# Mutating an antibody against Bsl0170

On Bsl0170, a protein from Nitrobacteraceae, the antibody in this run covered a patch of beta strands and an adjoining glycine-rich loop. The surface offered several methionines, a few acidic side chains and a stretch of backbone available for hydrogen bonding.

Target sequence: MTIRSRRETVTFRHPFRINGIDRLLPAGSYDVVTDEEMIEGLSFPCWRRIATMITVPAEGGGAGMTEMLSIGSVDLADAQAADAQAAPASVAQRVAHD

Starting antibody Fv, with its heavy (HC) and light (LC) variable domains: VH: EVQLVQSGAEVKKPGASVKVSCKASGYTFTDYPMHWVRQAPGQGLEWIGGIYLAIALIYYRRKFQGRVTMTADTSTSTVYMELSSLRSEDTAVYYCARDRTKSTSQTMNADYWGQGTLVTVSS VL: DVQVTQSPSSLSASVGDRVTITCRSSQSLLSGGGTDPLSWYLHKPGKAPQLLIYDASSRASGVPDRFSGSGSGTDFTLTISSLQPEDFATYYCLQGRYFPATFGQGTKVEIK

The predicted pose of the binder on its target:
Amino acid sequence: MTIRSRRETVTFRHPFRINGIDRLLPAGSYDVVTDEEMIEGLSFPCWRRIATMITVPAEGGGAGMTEMLSIGSVDLADAQAADAQAAPASVAQRVAHD
Amino acid sequence: EVQLVQSGAEVKKPGASVKVSCKASGYTFTDYPMHWVRQAPGQGLEWIGGIYLAIALIYYRRKFQGRVTMTADTSTSTVYMELSSLRSEDTAVYYCARDRTKSTSQTMNADYWGQGTLVTVSS
Amino acid sequence: DVQVTQSPSSLSASVGDRVTITCRSSQSLLSGGGTDPLSWYLHKPGKAPQLLIYDASSRASGVPDRFSGSGSGTDFTLTISSLQPEDFATYYCLQGRYFPATFGQGTKVEIK
């Protein structure tokens, strides 16, 4: 059995939620680790996802702590799609000049 | 000498929370990860999660994610594990265990264990 | 999750017997560092687990030399060369290479 881990950074432009994490997460960049298993019996290598984890700021854990949390790959994709379709920063967020 | 001293036994009702402490001494607290492991009556050992202070990372076993919170207080060299929404199957002895691997590997290789804390969940 | 299976689940033995317990991982534990994070513990009721062997074959400090570990990759063995009265306990292997860290189901060594 062959398993590999892929690491990537995912950026959210807006505060977001992902099913499986019971809190709103701030906009920003997040490390994502995906474990994949090679599908055997094919004439060429194919990989399927078997685990997805996102590292987020720890809730109540003290300054600087992070948590690596398990999530569904579909739920991550849904959150990314929702972020991509969200309105650009609201017109009400304009900063007044001084 | 390395010592891990845990808080005393707890009796809880279903739905409550429990917070177990583990005070470390005899080594540089922040250099070594700390893990929590439990054993239910008649069952084997089960890893719950780990706190890797040197890399500021906490990692939970999926089945406990959402119910467990691990924290540390570096001023007292104490690690805490809080388990919420308790059920009768959470009745177990809970152990803290130090990882012998210094600082960064995100592996588990436990060498010193606390004395254990019995948590009983009964209706 | 990486499965770790011990064999046998229990055994009966007499003082002086040679005891062999095996641990099989569903995935190779070989790491880039050249060591296998596979540990063996002795556990008695009412007491904390005691580390016997770490990194597959290294004996922990203070552990008698009748305890030895061997193996690599997926297949690991704990051997007790001459069983003593204090060795009647439950033994666990732990794979610590992959999260979640997983223990074997345990092997109970009982007096015959």

All structures and binding changes here were predicted by computation, and none was checked by experiment. Numbering runs sequentially along each chain and follows no antibody scheme. Residues marked HC or LC belong to the binder.

In the starting model, the heavy chain's second binding loop, CDR-H2, lay along a target strand. HC Ala56 and HC Ile58 formed backbone hydrogen bonds with the strand, at target Thr66 and Met68, while nearby side chains covered target Met65 through Ser70. The light chain's steady contribution was LC Gln27, resting against target Ile3.

## Round 1: HC Ala110→Phe

HC Ala110→Phe likely disfavored complex formation. The alanine, in CDR-H3, had no stable contact with the target, and the variant could not be placed on the target reliably. A bulky ring may have disturbed the antibody's own packing, but the contacts did not explain the loss. The starting design remained the current lead.

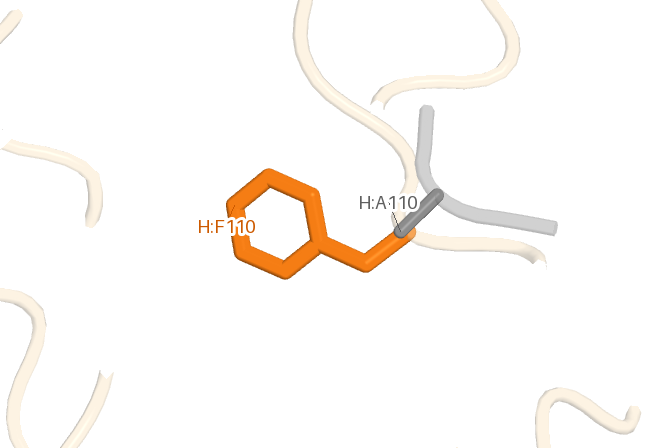
HC Ala110→Phe, with no target residue near enough to draw; close-ups show the old side chain in gray, the new one in orange and any target residues in blue. Dashes in these pictures mark polar contacts in a single prediction; only those that persist from model to model count as bonds in the text.

## Round 2: HC Ile51→Leu, Ala56→Thr and Ile58→Arg

The sequence containing HC Ile51→Leu, Ala56→Thr and Ile58→Arg was predicted to bind the target far more loosely. All three original CDR-H2 residues had leaned on target Met65, and no dependable complex emerged without them. A charged arginine could be a poor neighbor for that greasy side chain, though no single mutation could be blamed. The set was dropped.

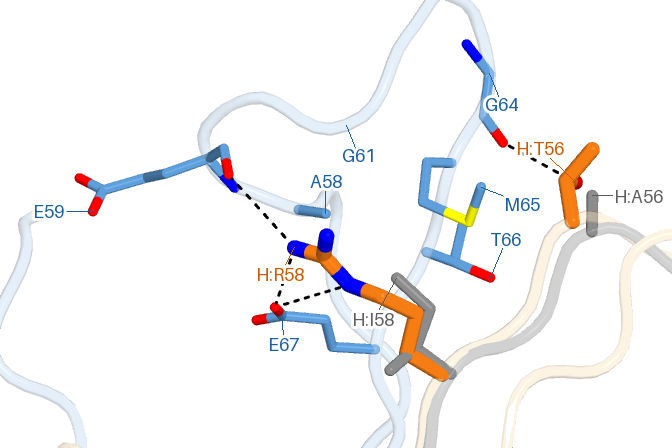
HC Ile58→Arg and Ala56→Thr near target Gly64, Met65, Thr66 and Glu67.

## Round 3: HC Leu57→Phe

Against the target, HC Leu57→Phe made for a far worse predicted binder. The leucine had nestled against target Thr66 and Met68, whereas the variant's binding position was uncertain. Both side chains are hydrophobic, so the trouble was plausibly shape: a broad, rigid ring may not fit so close to the paired backbones. Leucine stayed.

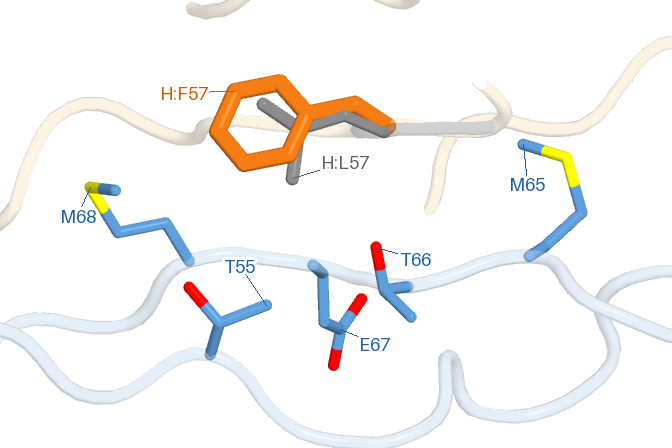
HC Leu57→Phe beside target Thr55, Thr66 and Met68.

## Round 4: HC Ala56→Phe, Leu57→Asn and Ile58→Arg

With HC Ala56→Phe, Leu57→Asn and Ile58→Arg in the binder, its affinity was expected to fall steeply. This stretch had paired with the target's backbone and covered target Met65 through Met68. The variant gave no trustworthy structure of the complex. Added bulk and lost hydrophobic surface were both possible causes, and the current lead stood.

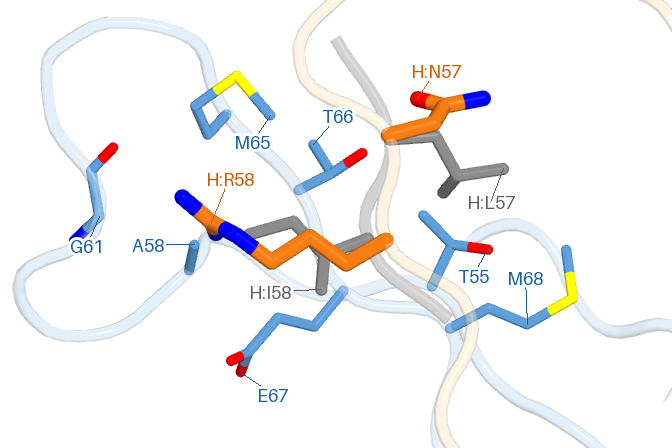
HC Ile58→Arg and Leu57→Asn, overlaid on the earlier design's pose, near target Met65 through Met68.

## Round 5: HC Leu57→Ile, Ile58→Leu and Tyr59→Arg

Next came HC Leu57→Ile, Ile58→Leu and Tyr59→Arg. Relative to the current lead, predicted affinity was about the same. HC Leu58 preserved the backbone bonds and the packing against target Met65 and Glu67. HC Ile57 only grazed target Met65 and Thr66, HC Arg59 kept the tyrosine's contact with target Met68 but not Met53, and HC Leu53 left target Met65. The intact backbone pairing may have made the thinner packing tolerable. Nothing was carried forward.

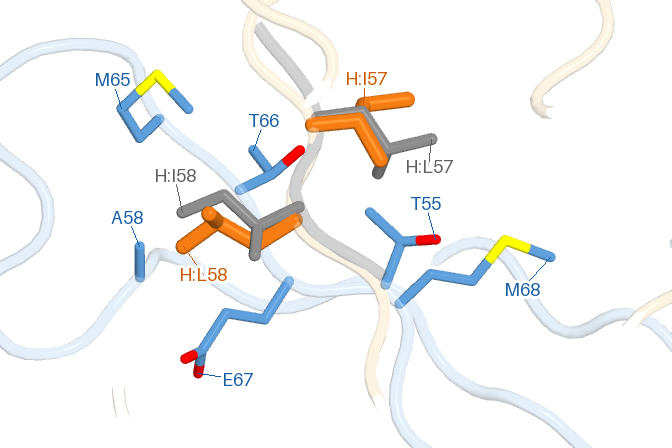
HC Ile58→Leu and Leu57→Ile alongside target Met65, Thr66, Glu67 and Met68.

## Round 6: HC Ile58→Leu and Tyr59→Trp

Together, HC Ile58→Leu and Tyr59→Trp likely worked against complex formation. The original pair had covered target Met53, Met65, Glu67 and Met68, but the new contacts could not be established. Since HC Leu58 had been tolerated in round 5, suspicion fell on the large tryptophan, although it was not tested alone. Both mutations were discarded.

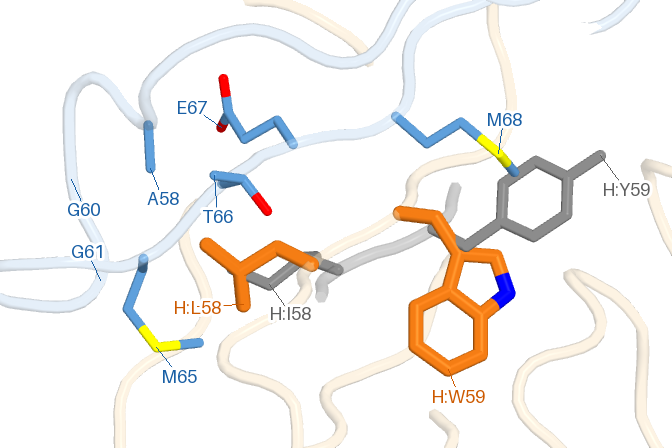
HC Ile58→Leu and Tyr59→Trp with target Met65, Glu67 and Met68.

## Round 7: HC Asp99→Asn and Thr104→Ile

The sequence containing HC Asp99→Asn and Thr104→Ile was computed to bind much more loosely. Neither CDR-H3 residue had touched the target consistently, and the variant had no convincing placement. An effect on loop shape was conceivable, but the contacts offered no explanation. The starting design remained the current lead.

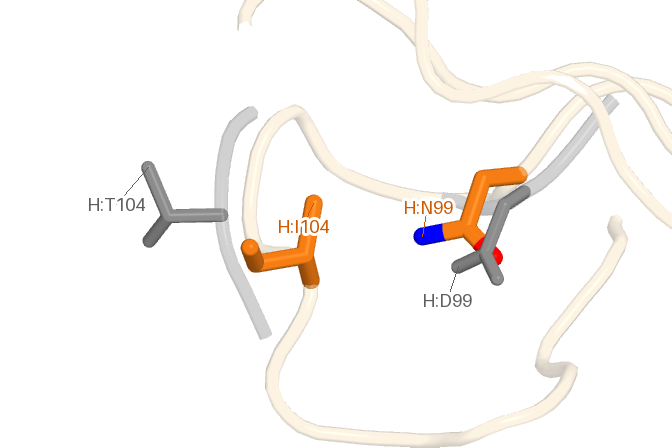
HC Thr104→Ile and Asp99→Asn, overlaid on the earlier design's pose, with no target residue close enough to show.

## Round 8: HC Ala56→Lys

HC Ala56→Lys made for a better predicted binder. The lysine retained alanine's hydrogen bonds with target Thr66 and its contact with Met65. It also lay against target Gly64 and hydrogen-bonded to the backbone of Ala63, although HC Leu53 lost touch with target Met65. Lysine's long hydrocarbon stem and amine tip probably let it use a part of the target loop beyond alanine's reach. This variant became the current lead.

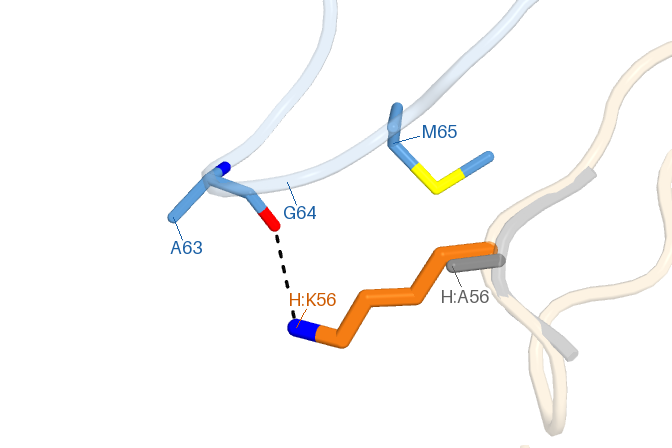
HC Ala56→Lys next to target Ala63, Gly64 and Met65.

## Round 9: LC Ser31→Asp

With LC Ser31→Asp, the binder's affinity was expected to hold roughly steady. Neither side chain at this CDR-L1 position made lasting contact with the target, so the new charge presumably had little to act on. Elsewhere, HC Leu53 returned to target Met65 without evident benefit. The current lead was unchanged.

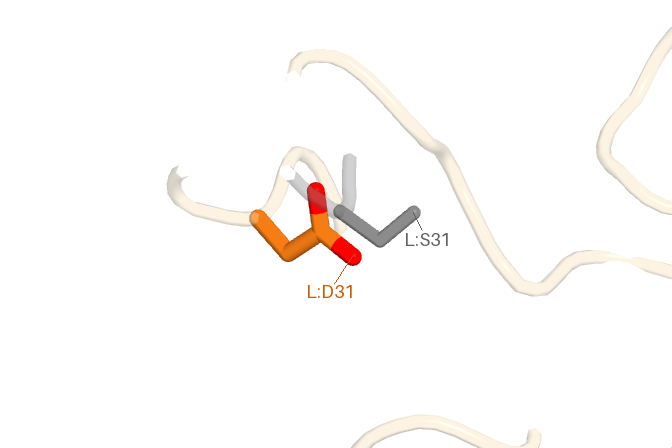
LC Ser31→Asp, with no target residue within drawing range.

## Round 10: HC Tyr59→Val, LC Ser31→Asp and LC Tyr98→His

This round combined HC Tyr59→Val, LC Ser31→Asp and LC Tyr98→His. Relative to the current lead, predicted affinity was raised. The valine merely brushed target Met68, where tyrosine had packed, and neither light-chain position had a stable target contact before or after. The contacts therefore did not account for the gain, and no one mutation could claim it. All three entered the current lead.

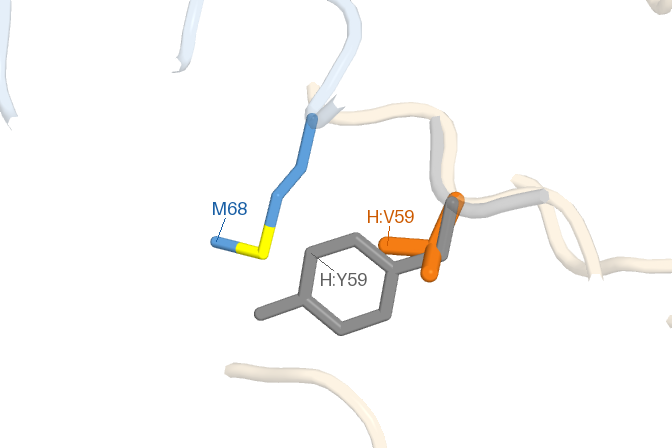
HC Tyr59→Val beside target Met68.

## Round 11: LC Ser28→Tyr and Phe99→Arg

LC Ser28→Tyr and Phe99→Arg likely favored complex formation. In CDR-L3, the phenylalanine had only skimmed target Met53, while the arginine formed a salt bridge with target Asp35 and a hydrogen bond to Ser5. In CDR-L1, LC Tyr28 made glancing contact with target Met1, where serine had made no steady contact. Pairing a positive side chain with the target's carboxylate seemed the stronger explanation, though this round did not separate the mutations. Both were kept.

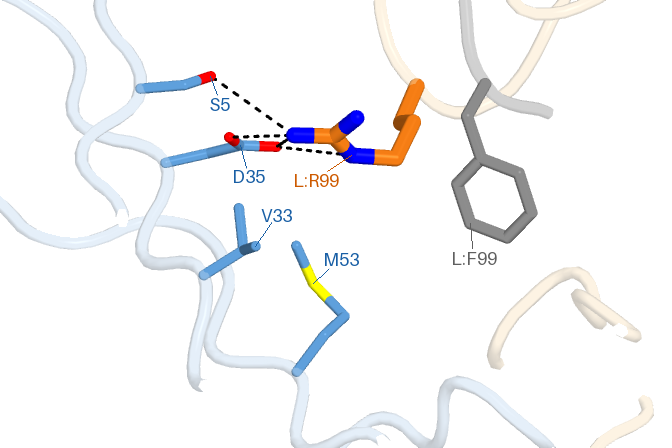
LC Phe99→Arg among target Ser5, Val33, Asp35 and Met53.

## Round 12: HC Leu57→Ser

The sequence containing HC Leu57→Ser was predicted to bind more loosely. Leucine's packing against target Thr66 and Met68 gave way to faint contact with Met65 and Thr66, although HC Val59 settled onto target Met68.

Isoleucine had made similarly faint contacts in round 5 with no net penalty, so lost packing may not be the whole story. Taken with the phenylalanine result, this suggested a preference for a medium-sized aliphatic side chain. The current lead kept its leucine.

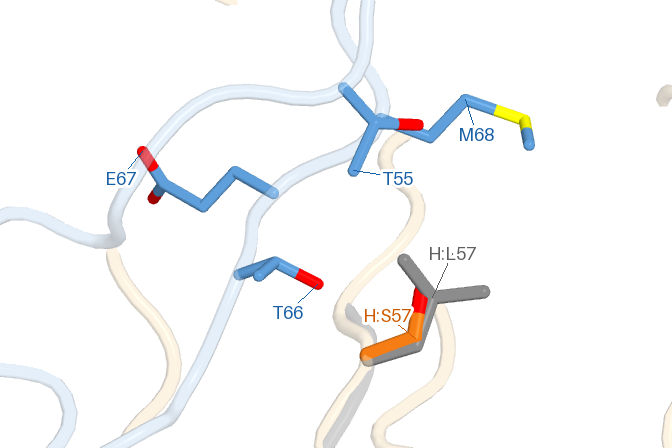
HC Leu57→Ser near target Thr55, Thr66, Glu67 and Met68.

## Round 13: HC Lys56→Tyr, LC His98→Tyr and LC Arg99→Tyr

Against the target, HC Lys56→Tyr, LC His98→Tyr and LC Arg99→Tyr made for a much worse predicted binder. The lysine had engaged target Ala63 through Thr66, the histidine had come to graze target Ile3, and the arginine had reached target Asp35 and Ser5. The variant's position was unresolved. Tyrosine cannot replace a salt bridge, which may explain part of the loss. None of the three was retained.

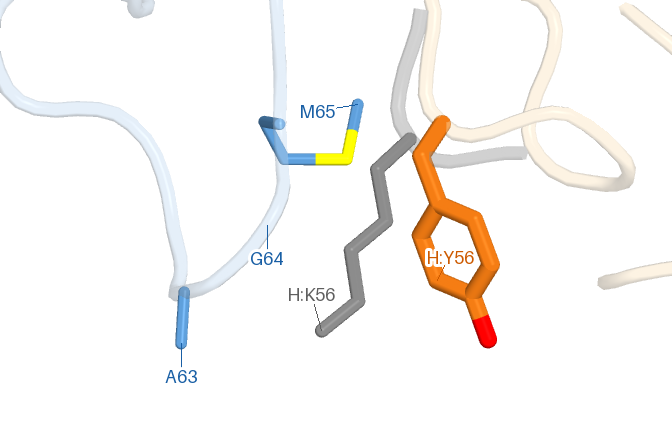
HC Lys56→Tyr by target Ala63, Gly64 and Met65.

## Round 14: HC Val59→Tyr

With HC Val59→Tyr, which restored the starting residue, affinity was expected to rise. The ring rested on target Met68, which valine had hardly reached, and HC Gln106 and LC Arg99 closed in on the same methionine. Aromatic rings pack well against methionine, and this fuller enclosure plausibly drove the gain. The result also hinted that round 10 had improved in spite of its valine. This variant became the current lead.

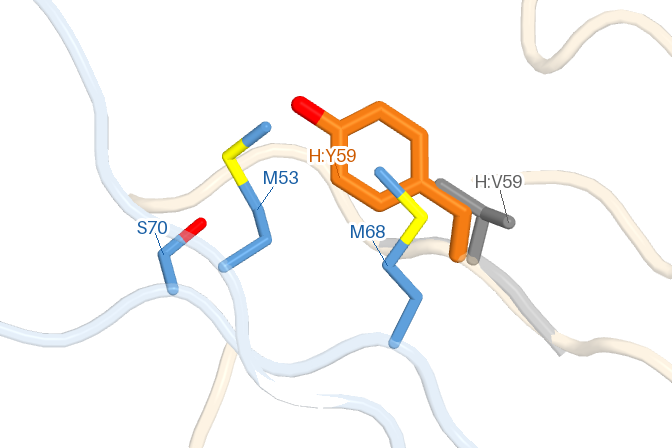
HC Val59→Tyr with target Met53, Met68 and Ser70.

## Round 15: LC Arg99→Phe

Another reversion followed, LC Arg99→Phe. Relative to the current lead, predicted affinity was sharply lowered. Phenylalanine still lay against target Met53, but the salt bridge to Asp35 and the contact with Met68 were gone. LC His98 also left target Ile3, while HC Leu53 regained target Met65. This single change isolated the arginine's value and suggested that hydrophobic contact alone was a poor substitute for its charge and reach. Arginine stayed.

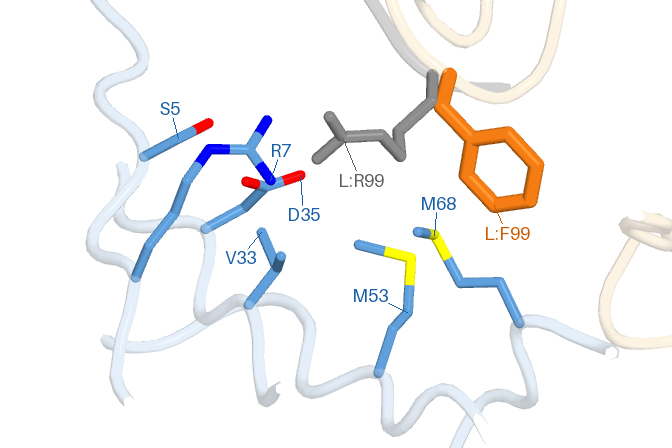
LC Arg99→Phe amid target Ser5, Asp35, Met53 and Met68.

## Round 16: HC Ile51→Thr, HC Tyr59→Arg and LC His98→Phe

HC Ile51→Thr, HC Tyr59→Arg and LC His98→Phe likely disfavored complex formation strongly. The threonine scarcely reached target Met65, where isoleucine had packed. HC Arg59 still met target Met68, but HC Gln106 and LC Arg99 no longer did. LC Phe98 preserved the contact with target Ile3. Looser packing around both methionines was a reasonable explanation, with each mutation's share unknown. The current lead stood.

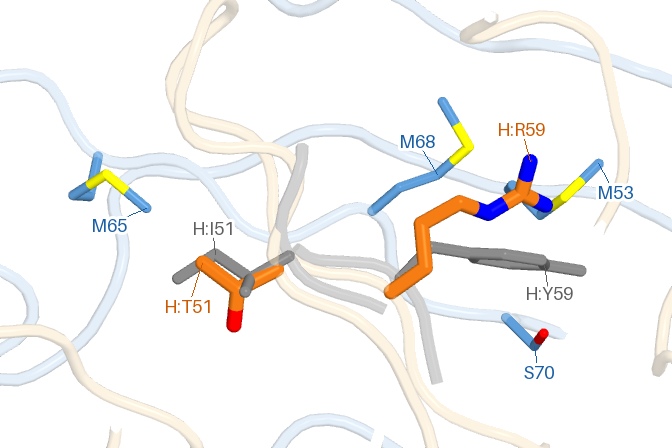
HC Tyr59→Arg and Ile51→Thr near target Met53, Met65, Met68 and Ser70.

## Round 17: HC Lys56→His, LC His98→Phe and LC Arg99→Phe

The sequence containing HC Lys56→His, LC His98→Phe and LC Arg99→Phe was predicted to bind far more loosely. HC His56 matched lysine's contacts with target Gly64, Met65 and Thr66. Neither phenylalanine held onto the target, however, so these positions lost target Ile3, Asp35, Met53 and Met68. HC Leu57 also slipped off target Thr66, and HC Gln106 off target Met68. Judging by round 15, removing the arginine could have been enough to cause the drop. The set was rejected.

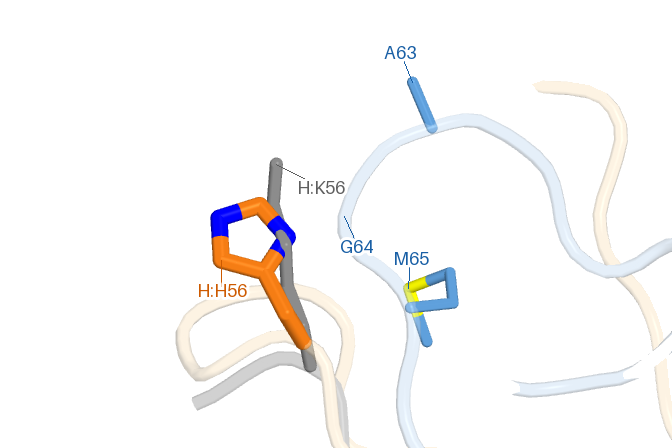
HC Lys56→His beside target Ala63, Gly64 and Met65.

## Round 18: HC Ile58→Leu, HC Tyr59→Arg and LC Arg99→Ser

HC Ile58→Leu, HC Tyr59→Arg and LC Arg99→Ser made for a far worse predicted binder. Both heavy-chain replacements kept their predecessors' contacts, but the short serine gave up arginine's hold on target Asp35, Met53 and Met68, and HC Gln106 left target Met68. The heavy-chain mutations had been tolerated in round 5, on a different background, so the missing salt bridge was the main suspect. The current lead was retained.

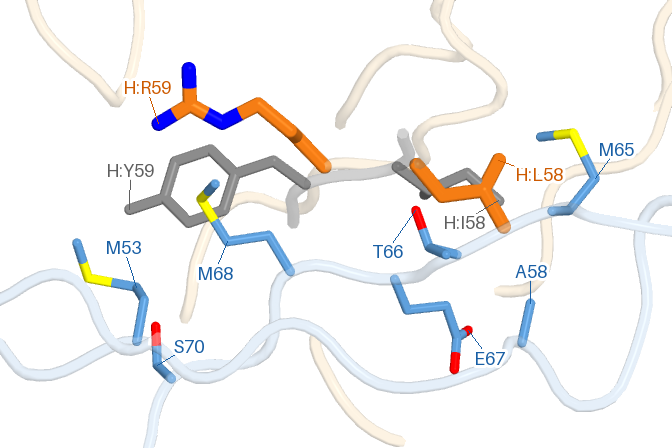
HC Ile58→Leu and Tyr59→Arg along target Met53, Met65, Glu67 and Met68.

## The final design

The best design was the one from round 14, predicted to bind far better than the start and with a confidently modelled interface. It carried HC Ala56→Lys together with LC Ser28→Tyr, Ser31→Asp, Tyr98→His and Phe99→Arg.

Final sequence: VH: EVQLVQSGAEVKKPGASVKVSCKASGYTFTDYPMHWVRQAPGQGLEWIGGIYLAIKLIYYRRKFQGRVTMTADTSTSTVYMELSSLRSEDTAVYYCARDRTKSTSQTMNADYWGQGTLVTVSS VL: DVQVTQSPSSLSASVGDRVTITCRSSQYLLDGGGTDPLSWYLHKPGKAPQLLIYDASSRASGVPDRFSGSGSGTDFTLTISSLQPEDFATYYCLQGRHRPATFGQGTKVEIK

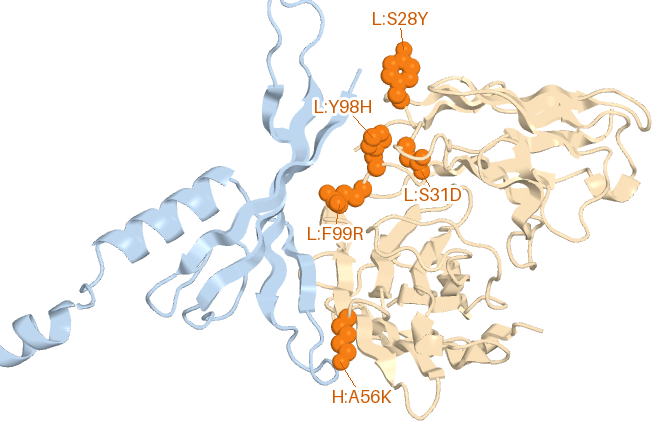
The whole final complex, with the target in pale blue, the binder in pale orange and side chains that differ from the start as orange spheres.

## What this target wants from a binder

The predictions favored a binder that paired with the target's backbone at Thr66 and Met68, through HC positions 56 and 58, and covered the methionines around it. Aliphatic side chains suited HC positions 51 and 58 against target Met65, and leucine suited HC position 57. Lysine outperformed alanine at HC position 56, reaching target Gly64, though its bond to target Ala63 did not persist in the final model. Tyrosine outperformed valine at HC position 59, joining HC Gln106 around target Met68. Framework residues HC Tyr60, Arg62 and Gln65 extended the interface over target Glu67, Leu69 and Ser70, but were never varied.

On the light chain, the clearest preference was for arginine at LC position 99, pairing with target Asp35 while lying against Met53 and Met68. LC Gln27 and His98 covered the target's N-terminal residues. The individual value of the mutations at LC positions 28 and 98 remained unsettled, and LC Asp31 alone looked neutral.

The predictions argued against replacing LC Arg99 and against phenylalanine or serine at HC position 57. More tentatively, because these came in combinations, they disfavored threonine at HC position 51, arginine at 58 and tryptophan at 59. Both CDR-H3 variants also fared worse, so a residue without steady target contact was not necessarily free to change.